# Swapping antibody side chains against an ArsR-type helix-turn-helix protein

The surface this antibody Fv covers on its target, an HTH arsR-type domain-containing protein, is built from a pair of strands, the turn between them, and a nearby loop and helices. It mixes arginines and acidic residues with hydrophobic side chains. Every structure here is computed, and each outcome reflects how a model rates the predicted interface, not a measurement.

Target: MFRLLIKVGPEGMLAGEIGDALGVKQNTMSANLSVLTHAGLIRNLREGRSIRYFADMDGVRVLLQFLMEDCCGGRKEMCQPIIEEIACAC

Starting design: VH: EVKLEESGGGLVQPGGSMKLSCAASGFTFSKVSMDWVRQSPEKGLEWVAEIFSKSKNYAIHYAESVKGRFTVSRDDSKSSVYLQMNSLRAEDTGIYYCSGITLQYWGQGTLVTVSA VL: QVVLTQSPGIMSASPGEKVTITCSASSSVDQLYWFQQKPGTSPKLWIYSTSNLMSGVPARFRGSGSGTSYSLTISRMEAEDAATYYCQQSSYDYITFGGGTKLEIK

A model of the two together, with the target as the first chain:
């Protein structure tokens, strides 16, 4: 779900489009969208009678910064190989 | 990057006509709704029209103040939205913005002046 | 049609002051949106779905309300917050904006 919104880009997706793309039930989809919204990883905006969902890349950045800060415990040497491995995947 | 660029504004007499264009790039234009919003010192921001994507059968809504005089259209092959303005009045004077993706992205605006 | 009435129309605030801008709807709306506009620039979506800040919006901003009564609050005014703020609704088959609130720094 979240990775789908990242791949789509700035136009986002309507709730129905997300459900169709993933083949999931409405209640499961609504619960997942609610969790991602509260985590600050997605945004939702009204489009007519529908809701359009977007990835929030600043929310992702803040989450990654928080995780890296705690994971390192102030020891960059322990986290540097992980950072380099993730960067090379690009 | 999302980019919206309006064109076609200028000076027109009351009762005249004018067509505005908005060229879009940086996203899949055919999947999203597009809006025209105008601004004047007297009224501030005023929504004018909205045209939905193909998935919504290109549904169109107009503000009451322009209904019957303005026609919004889109050409997905050119990633463009248009506003045909007829029977123009002094109160239609303002900066016309093209806005898209649920009013998140805005062009710089094009000035329309309706004056005798 | 739903009319959005903003109050005040113009106000000034000193740095560090708490600012509250209100938006009253003539009929109930389900969510409210706020835009910030500085002179010579296009409006920017600032707060979406009543209370959620757009990316890059300082945490001193807060949106709240329900039904017919909504507000935008700045906990501590800063010079960069001087702008015109518009509320916006789309709960029906049309979009309306409030008349705007011009916020000036003293």
């Amino acid at each position: 779900m979240f990775r789908l919104l990242i791949k789509v880009g700035p136009e986002g997706m309507l709730a129905g489009e997300i459900g169709d793309a993933l083949g999931v039930k409405q209640n499961t989809m609504s619960a997942n969208l609610s969790v991602l919204t509260h985590a600050g990883l997605i945004r939702n905006l009204r489009e007519g009678r529908s809701i359009r969902y977007f990835a929030d890349m600043d929310g992702v950045r803040v989450l990654l910064q928080f995780l890296m800060e705690d994971c390192c415990g102030g020891r960059k040497e322990m986290c540097q190989p992980i950072i380099e491995e993730i960067a090379c995947a690009c | 990057e999302v980019k919206l660029e309006e064109s076609g504004g200028g000076l027109v007499q009351p009762g005249g006509s004018m067509k505005l264009s908005c060229a879009a790039s940086g996203f899949t234009f055919s999947k999203v709704s597009m809006d025209w919003v105008r601004q004047s010192p007297e009224k501030g921001l005023e929504w004018v029209a909205e045209i939905f994507s193909k998935s919504k059968n290109y549904a169109i809504h107009y503000a009451e103040s322009v209904k019957g005089r303005f026609t919004v259209s889109r050409d997905d092959s050119k990633s463009s939205v248009y506003l045909q303005m007829n029977s123009l009045r002094a109160e239609d004077t303002g900066i016309y913005y093209c806005s898209g993706i649920t009013l998140q992205y805005w062009g710089q605006g094009t000035l329309v002046t309706v004056s005798a | 049609q739903v009319v959005l009435t903003q109050s005040p129309g113009i106000m000034s605030a000193s740095p560090g002051e708490k600012v509250t801008i209100t938006c009253s709807a003539s009929s109930s709306v389900d969510q409210l949106y706020w835009f910030q506009q500085k002179p010579g620039t296009s409006p920017k979506l600032w707060i979406y779905s009543t209370s959620n800040l757009m990316s890059g919006v300082p945490a001193r901003f807060r949106g709240s309300g329900s039904g017919t009564s909504y507000s935008l609050t700045i906990s501590r005014m800063e010079a960069e917050d001087a702008a015109t703020y518009y509320c916006q609704q789309s709960s029906y088959d049309y979009i309306t904006f409030g008349g705007g609130t011009k916020l000036e720094i003293k």

Numbering runs sequentially along each chain. Antibody residues are marked VH or VL, and unmarked residues belong to the target. Each mutant is compared with the baseline, the best design so far.

## VH Ser55Arg and VL Ser90Asn

VH Ser55 in CDR-H2 only grazes Glu17, while VL Ser90 in CDR-L3 hydrogen-bonds through its backbone to Arg46. What do larger polar side chains do here?

Predicted affinity rises, and this mutant becomes the baseline. VH Arg55 lies against Gly16 and Glu17, hydrogen-bonds to the Gly16 backbone and forms a salt bridge with Asp20. VL Asn90 rests against Arg46 and bonds to its backbone. Reaching the acidic helix plausibly helps, though the swaps share the credit.

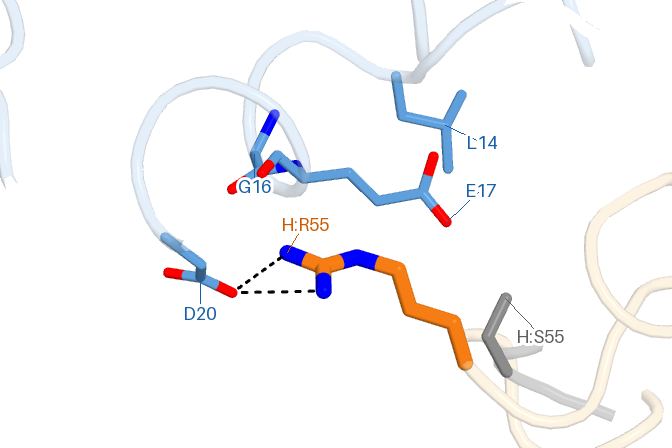
VH Ser55Arg beside Leu14, Gly16, Glu17 and Asp20, with the old side chain gray, the new one orange and the target's residues blue. Only one of the repeated predictions is pictured each time, with dashes for its possible hydrogen bonds; only those that persist from model to model count as bonds in the text.

## VH Arg55Tyr

Can tyrosine stand in for the arginine that meets Gly16, Glu17 and Asp20?

The mutant is a poorer predicted binder, so arginine stays. The model cannot place the tyrosine with confidence, which limits interpretation, but a neutral ring cannot supply the salt bridge to Asp20.

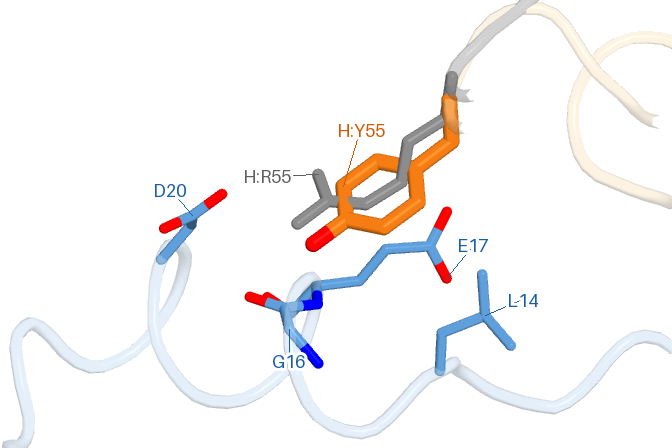
VH Arg55Tyr with Leu14, Gly16, Glu17 and Asp20.

## VL Asp93Ser

VL Asp93 in CDR-L3 forms a salt bridge with Arg49 in the target's turn. What happens without its charge?

The swap is predicted to be tolerated, with no real gain, and the baseline stands. Serine makes no lasting target contact, suggesting that this salt bridge contributes little.

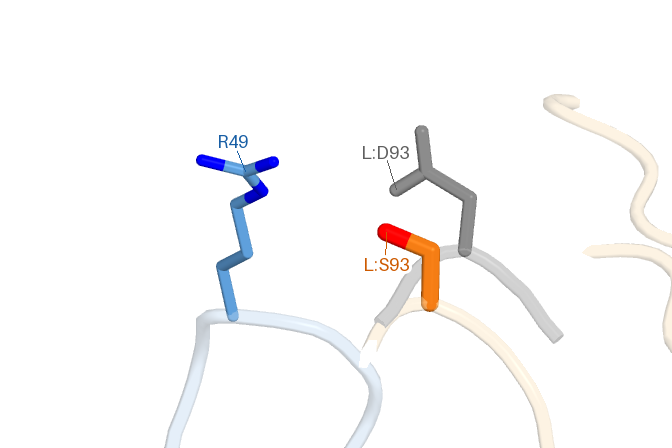
VL Asp93Ser near Arg49.

## VH Ser33Ala

VH Ser33 in CDR-H1 touches Glu47, but the hydrogen bond it had in the starting design is absent from the baseline. Does its hydroxyl matter?

The alanine mutant outperforms the baseline in silico and replaces it. VH Ala33 still touches Glu47 and hydrogen-bonds to it through the backbone. Shedding a hydroxyl with no target partner may let the main chain settle against the glutamate.

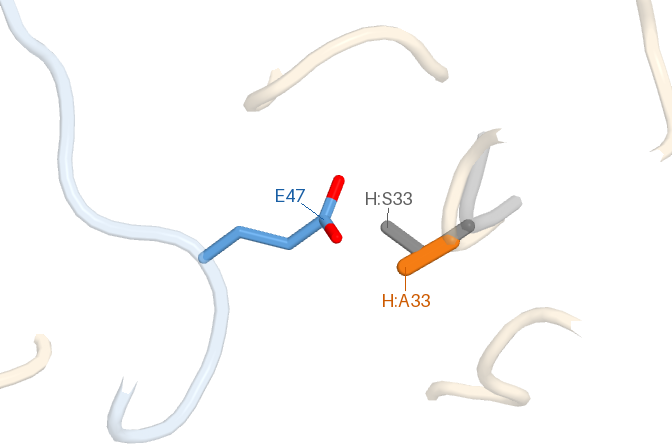
VH Ser33Ala next to Glu47.

## VL Asp93Tyr

How does an aromatic ring fare in place of the aspartate paired with Arg49?

Predicted affinity falls, and aspartate remains. The tyrosine leans on Gly48 and Arg49, but the backbone bonds from VH Ala33 to Glu47 and VL Ser91 to Arg46 disappear. Since serine is tolerated here, bulk is a likelier cause than lost charge.

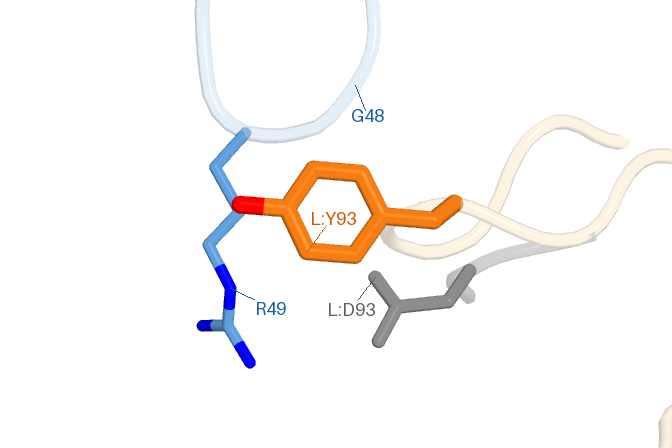
VL Asp93Tyr against Gly48 and Arg49.

## VH Leu103Arg

VH Leu103 in CDR-H3 has no consistent contact with the target. What does arginine do there?

This mutant is more likely to bind, by the model, and becomes the baseline. VH Arg103 only brushes Arg46, a like charge, and VL Ser91 loses its backbone bond to that residue. The contacts do not explain the gain.

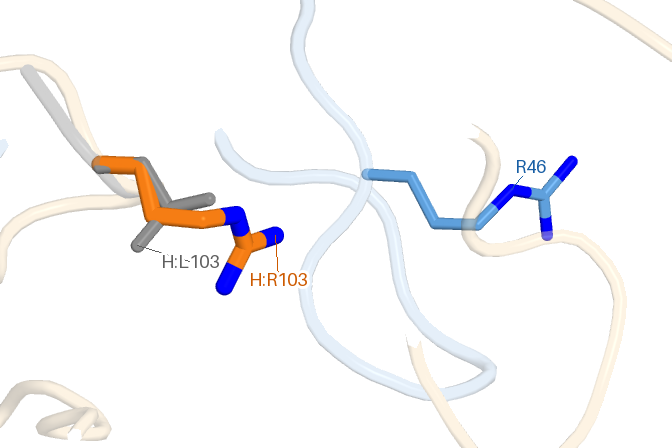
VH Leu103Arg near Arg46.

## VH Val32Asp

VH Val32 in CDR-H1 nestles against Glu11 and Arg52. How does a carboxylate fare between an acid and a base?

Predicted affinity falls sharply, and valine stays. The aspartate sits close to Glu47, while VH Ala33 loses its bond to that glutamate and VH Thr102 loses touch with Arg52. Charge repulsion probably unsettles this part of the interface.

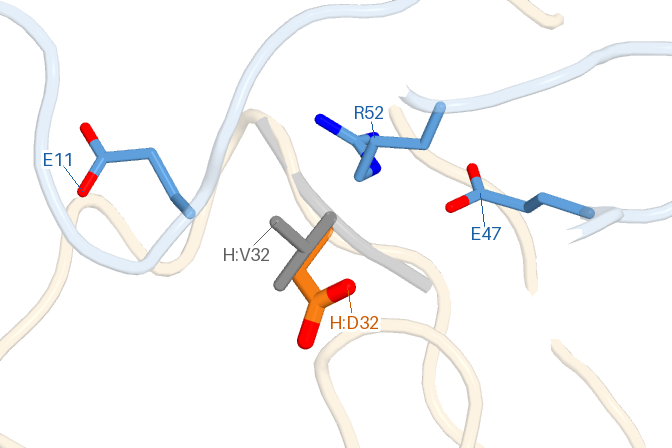
VH Val32Asp among Glu11, Glu47 and Arg52.

## VL Ser49Phe and VL Met54Ile

In CDR-L2, VL Ser49 hydrogen-bonds to the Asn44 backbone and VL Met54 skims Arg43. What follows from phenylalanine and isoleucine?

The pair underperforms in silico and is dropped. VL Phe49 rests on Asn44 without the hydrogen bond, and VL Ile54 still only skims Arg43. An exposed strand edge may prefer a polar partner, although neither swap is tested alone.

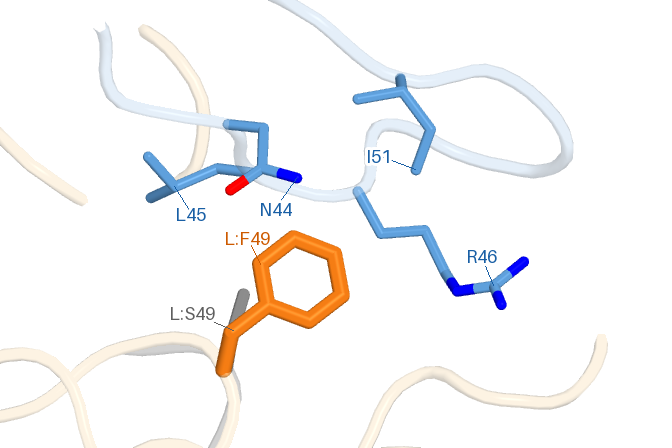
VL Ser49Phe with Asn44, Leu45, Arg46 and Ile51.

## VL Ser91Glu

VL Ser91 in CDR-L3 now lacks a stable target contact. What does an acid near Arg46 change?

Predicted affinity is about level, so the baseline holds. The glutamate makes only glancing contact with Arg46 and forms no salt bridge, which may be why it adds nothing.

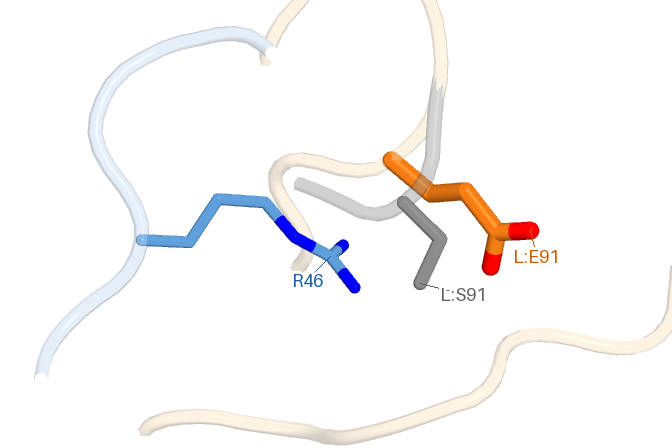
VL Ser91Glu near Arg46.

## VH Thr28Lys and VH Thr102Leu

VH Thr28 in CDR-H1 grips Glu11 with side-chain and backbone hydrogen bonds. VH Thr102 in CDR-H3 lies against Leu45, Glu47 and Arg52. How do longer side chains compare?

The mutant is less likely to bind, by the model, and both threonines stay. VH Leu102 additionally reaches Arg46 and Phe54, but VH Lys28 touches Glu11 without hydrogen bonding, and VH Ala33 loses its bond to Glu47. The extra packing seems not to repay those losses, though either swap could be responsible.

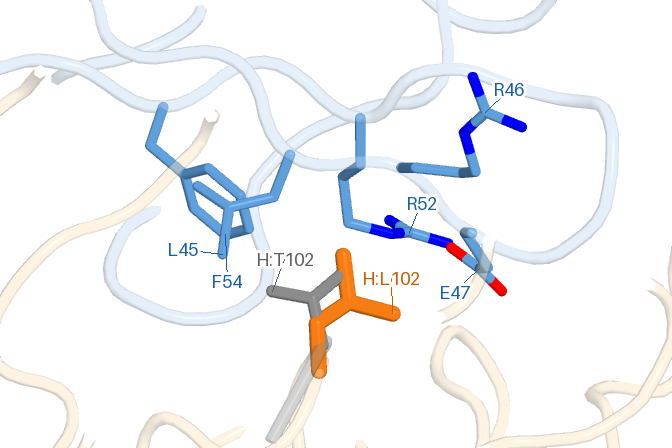
VH Thr102Leu among Leu45, Arg46, Glu47, Arg52 and Phe54.

## VH Val32Leu and VL Tyr48Pro

VH Val32 touches Glu11 and Arg52, and the framework residue VL Tyr48 covers Arg43, Asn44 and Leu45. What do leucine and proline make of these sites?

Together they are predicted to be damaging, and neither is kept. VH Leu32 retains only Arg52, and VL Pro48 only Leu45. Neighbors pick up some contacts, but reduced coverage at either site could account for the decline.

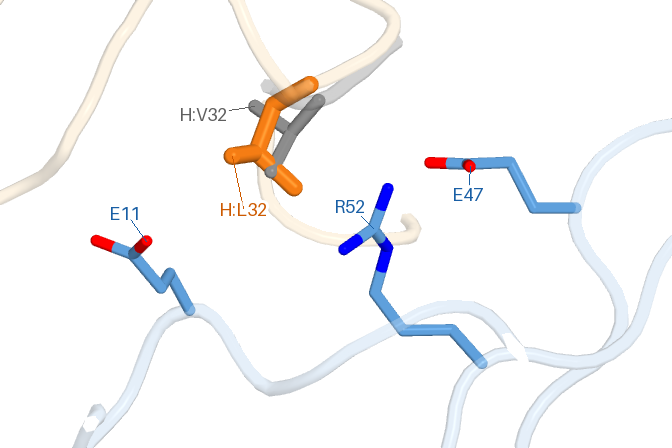
VH Val32Leu among Glu11, Glu47 and Arg52.

## VL Tyr48Trp

What if tryptophan takes over the tyrosine's place on Arg43, Asn44 and Leu45?

The mutant performs about the same in silico, and tyrosine stays. Tryptophan covers the same residues, while nearby VL Ser49 loses its bond to Asn44 and VL Ser91 regains one to Arg46. Either broad ring appears to suit this strand.

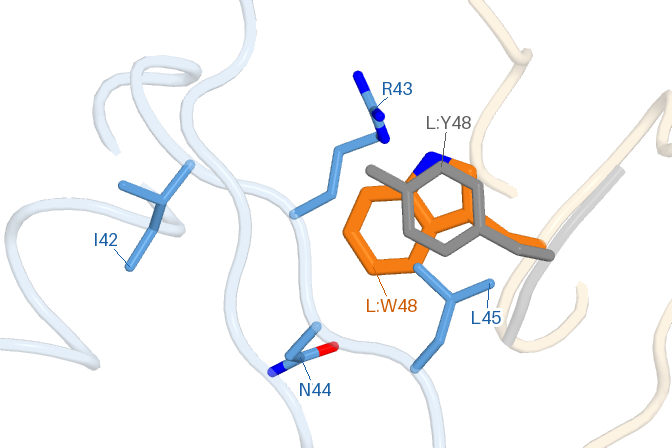
VL Tyr48Trp along Ile42, Arg43, Asn44 and Leu45.

## VL Gln31Glu and VL Tyr33His

In CDR-L1, VL Gln31 grazes Arg46, while VL Tyr33 rests on Leu45 and hydrogen-bonds to the Arg46 backbone. What comes of an acid and a smaller ring?

The mutant is a better predicted binder and becomes the baseline. Yet VL Glu31 only grazes Arg46, VL His33 scarcely meets Leu45, and the tyrosine's hydrogen bond is gone. Longer-range attraction to Arg46 might contribute, but the contacts explain neither the gain nor which swap delivers it.

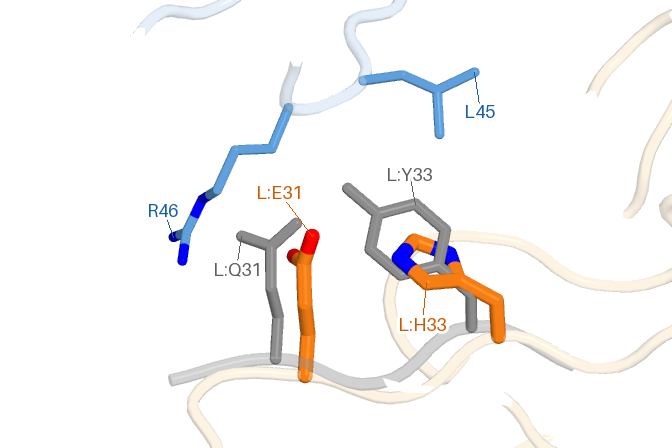
VL Tyr33His and VL Gln31Glu near Leu45 and Arg46.

## VH Lys31Arg

VH Lys31 in CDR-H1 hydrogen-bonds to Arg52 through its backbone. Does the choice of basic side chain matter?

Predicted affinity hardly moves, and lysine is retained. Arginine makes the same bond, as might be expected of a main-chain contact.

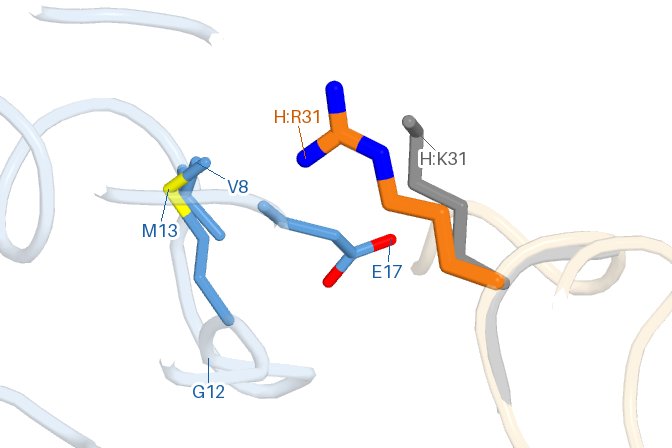
VH Lys31Arg with Val8, Gly12, Met13 and Glu17.

## VH Phe27Val and VL Ser55Leu

VH Phe27 in CDR-H1 lies against Glu11, and VL Ser55 in CDR-L2 hydrogen-bonds to Asp58. How do aliphatic replacements fare?

The mutant underperforms in silico, leaving the baseline in place. VH Val27 still touches Glu11, but VH Thr28, Val32 and Ala33 each lose a contact. VL Leu55 meets Asp58 with no hydrogen bond. A loosened CDR-H1, a carboxylate deprived of its partner, or both could be the cause.

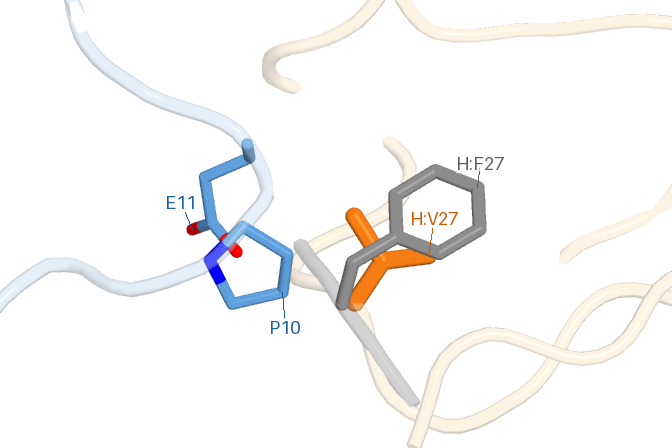
VH Phe27Val beside Pro10 and Glu11.

## VH Tyr105Leu and VL Asp93Tyr

VH Tyr105 in CDR-H3 rests on Pro10, and VL Asp93 pairs with Arg49. What happens when one site gives up a tyrosine and the other gains one?

The mutant is far less likely to bind, by the model, and is set aside. VH Leu105 has no lasting target contact, while VL Tyr93 touches Gly48 and Arg49 and hydrogen-bonds to the latter. VL Asp93Tyr alone costs less on an earlier baseline, so losing the ring on Pro10 probably adds to the damage.

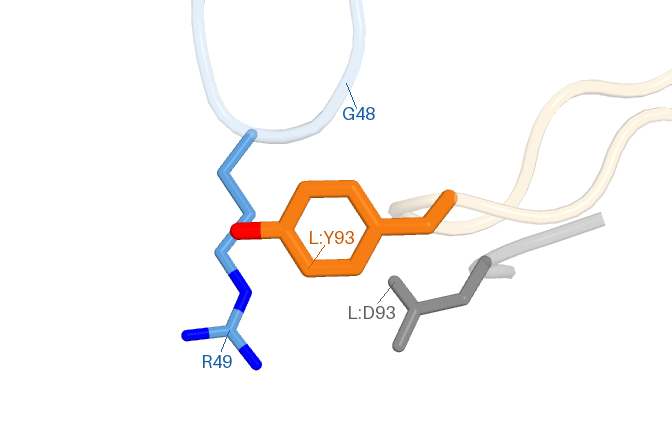
VL Asp93Tyr with Gly48 and Arg49.

## What this target wants from a binder

The best design carries VH Ser33Ala, Ser55Arg and Leu103Arg with VL Gln31Glu, Tyr33His and Ser90Asn. It is a far better predicted binder than the start, with a confidently modelled interface.

Final design: VH: EVKLEESGGGLVQPGGSMKLSCAASGFTFSKVAMDWVRQSPEKGLEWVAEIFSKRKNYAIHYAESVKGRFTVSRDDSKSSVYLQMNSLRAEDTGIYYCSGITRQYWGQGTLVTVSA VL: QVVLTQSPGIMSASPGEKVTITCSASSSVDELHWFQQKPGTSPKLWIYSTSNLMSGVPARFRGSGSGTSYSLTISRMEAEDAATYYCQQNSYDYITFGGGTKLEIK

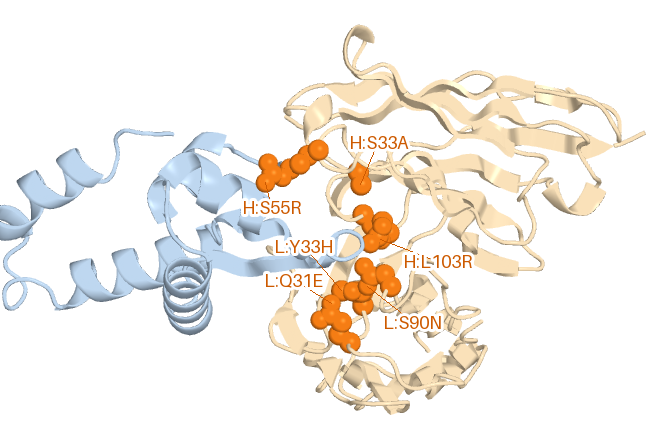
The whole final complex, with the target pale blue, the binder pale orange and side chains that differ from the start as orange spheres.

The predictions favor arginine at VH 55, facing the acidic helix at Glu17 and Asp20, and small, uncharged side chains at VH 32 and 33, near Glu47. Either tyrosine or tryptophan at VL 48 covers the Arg43 to Leu45 strand. VH Ile101, Thr102 and Gln104 span the surface around Leu45 and Phe54, and VL Asp30 and Asn90 hold Arg46. VH Arg103 and the VL Glu31 and His33 pair are also favored, for unclear reasons.

Paired swaps suggest, less firmly, keeping aromatic rings at VH 27 and 105 against Glu11 and Pro10, and hydroxyls at VH 28 and VL 55 for Glu11 and Asp58. VH 31 accepts either lysine or arginine, and VL 93 can do without its charge.

The model argues against an acid at VH 32, tyrosine at VH 55 or VL 93, and, more tentatively, trading hydrogen bonds for hydrophobic bulk. On this surface, touching more target residues does not by itself raise predicted affinity.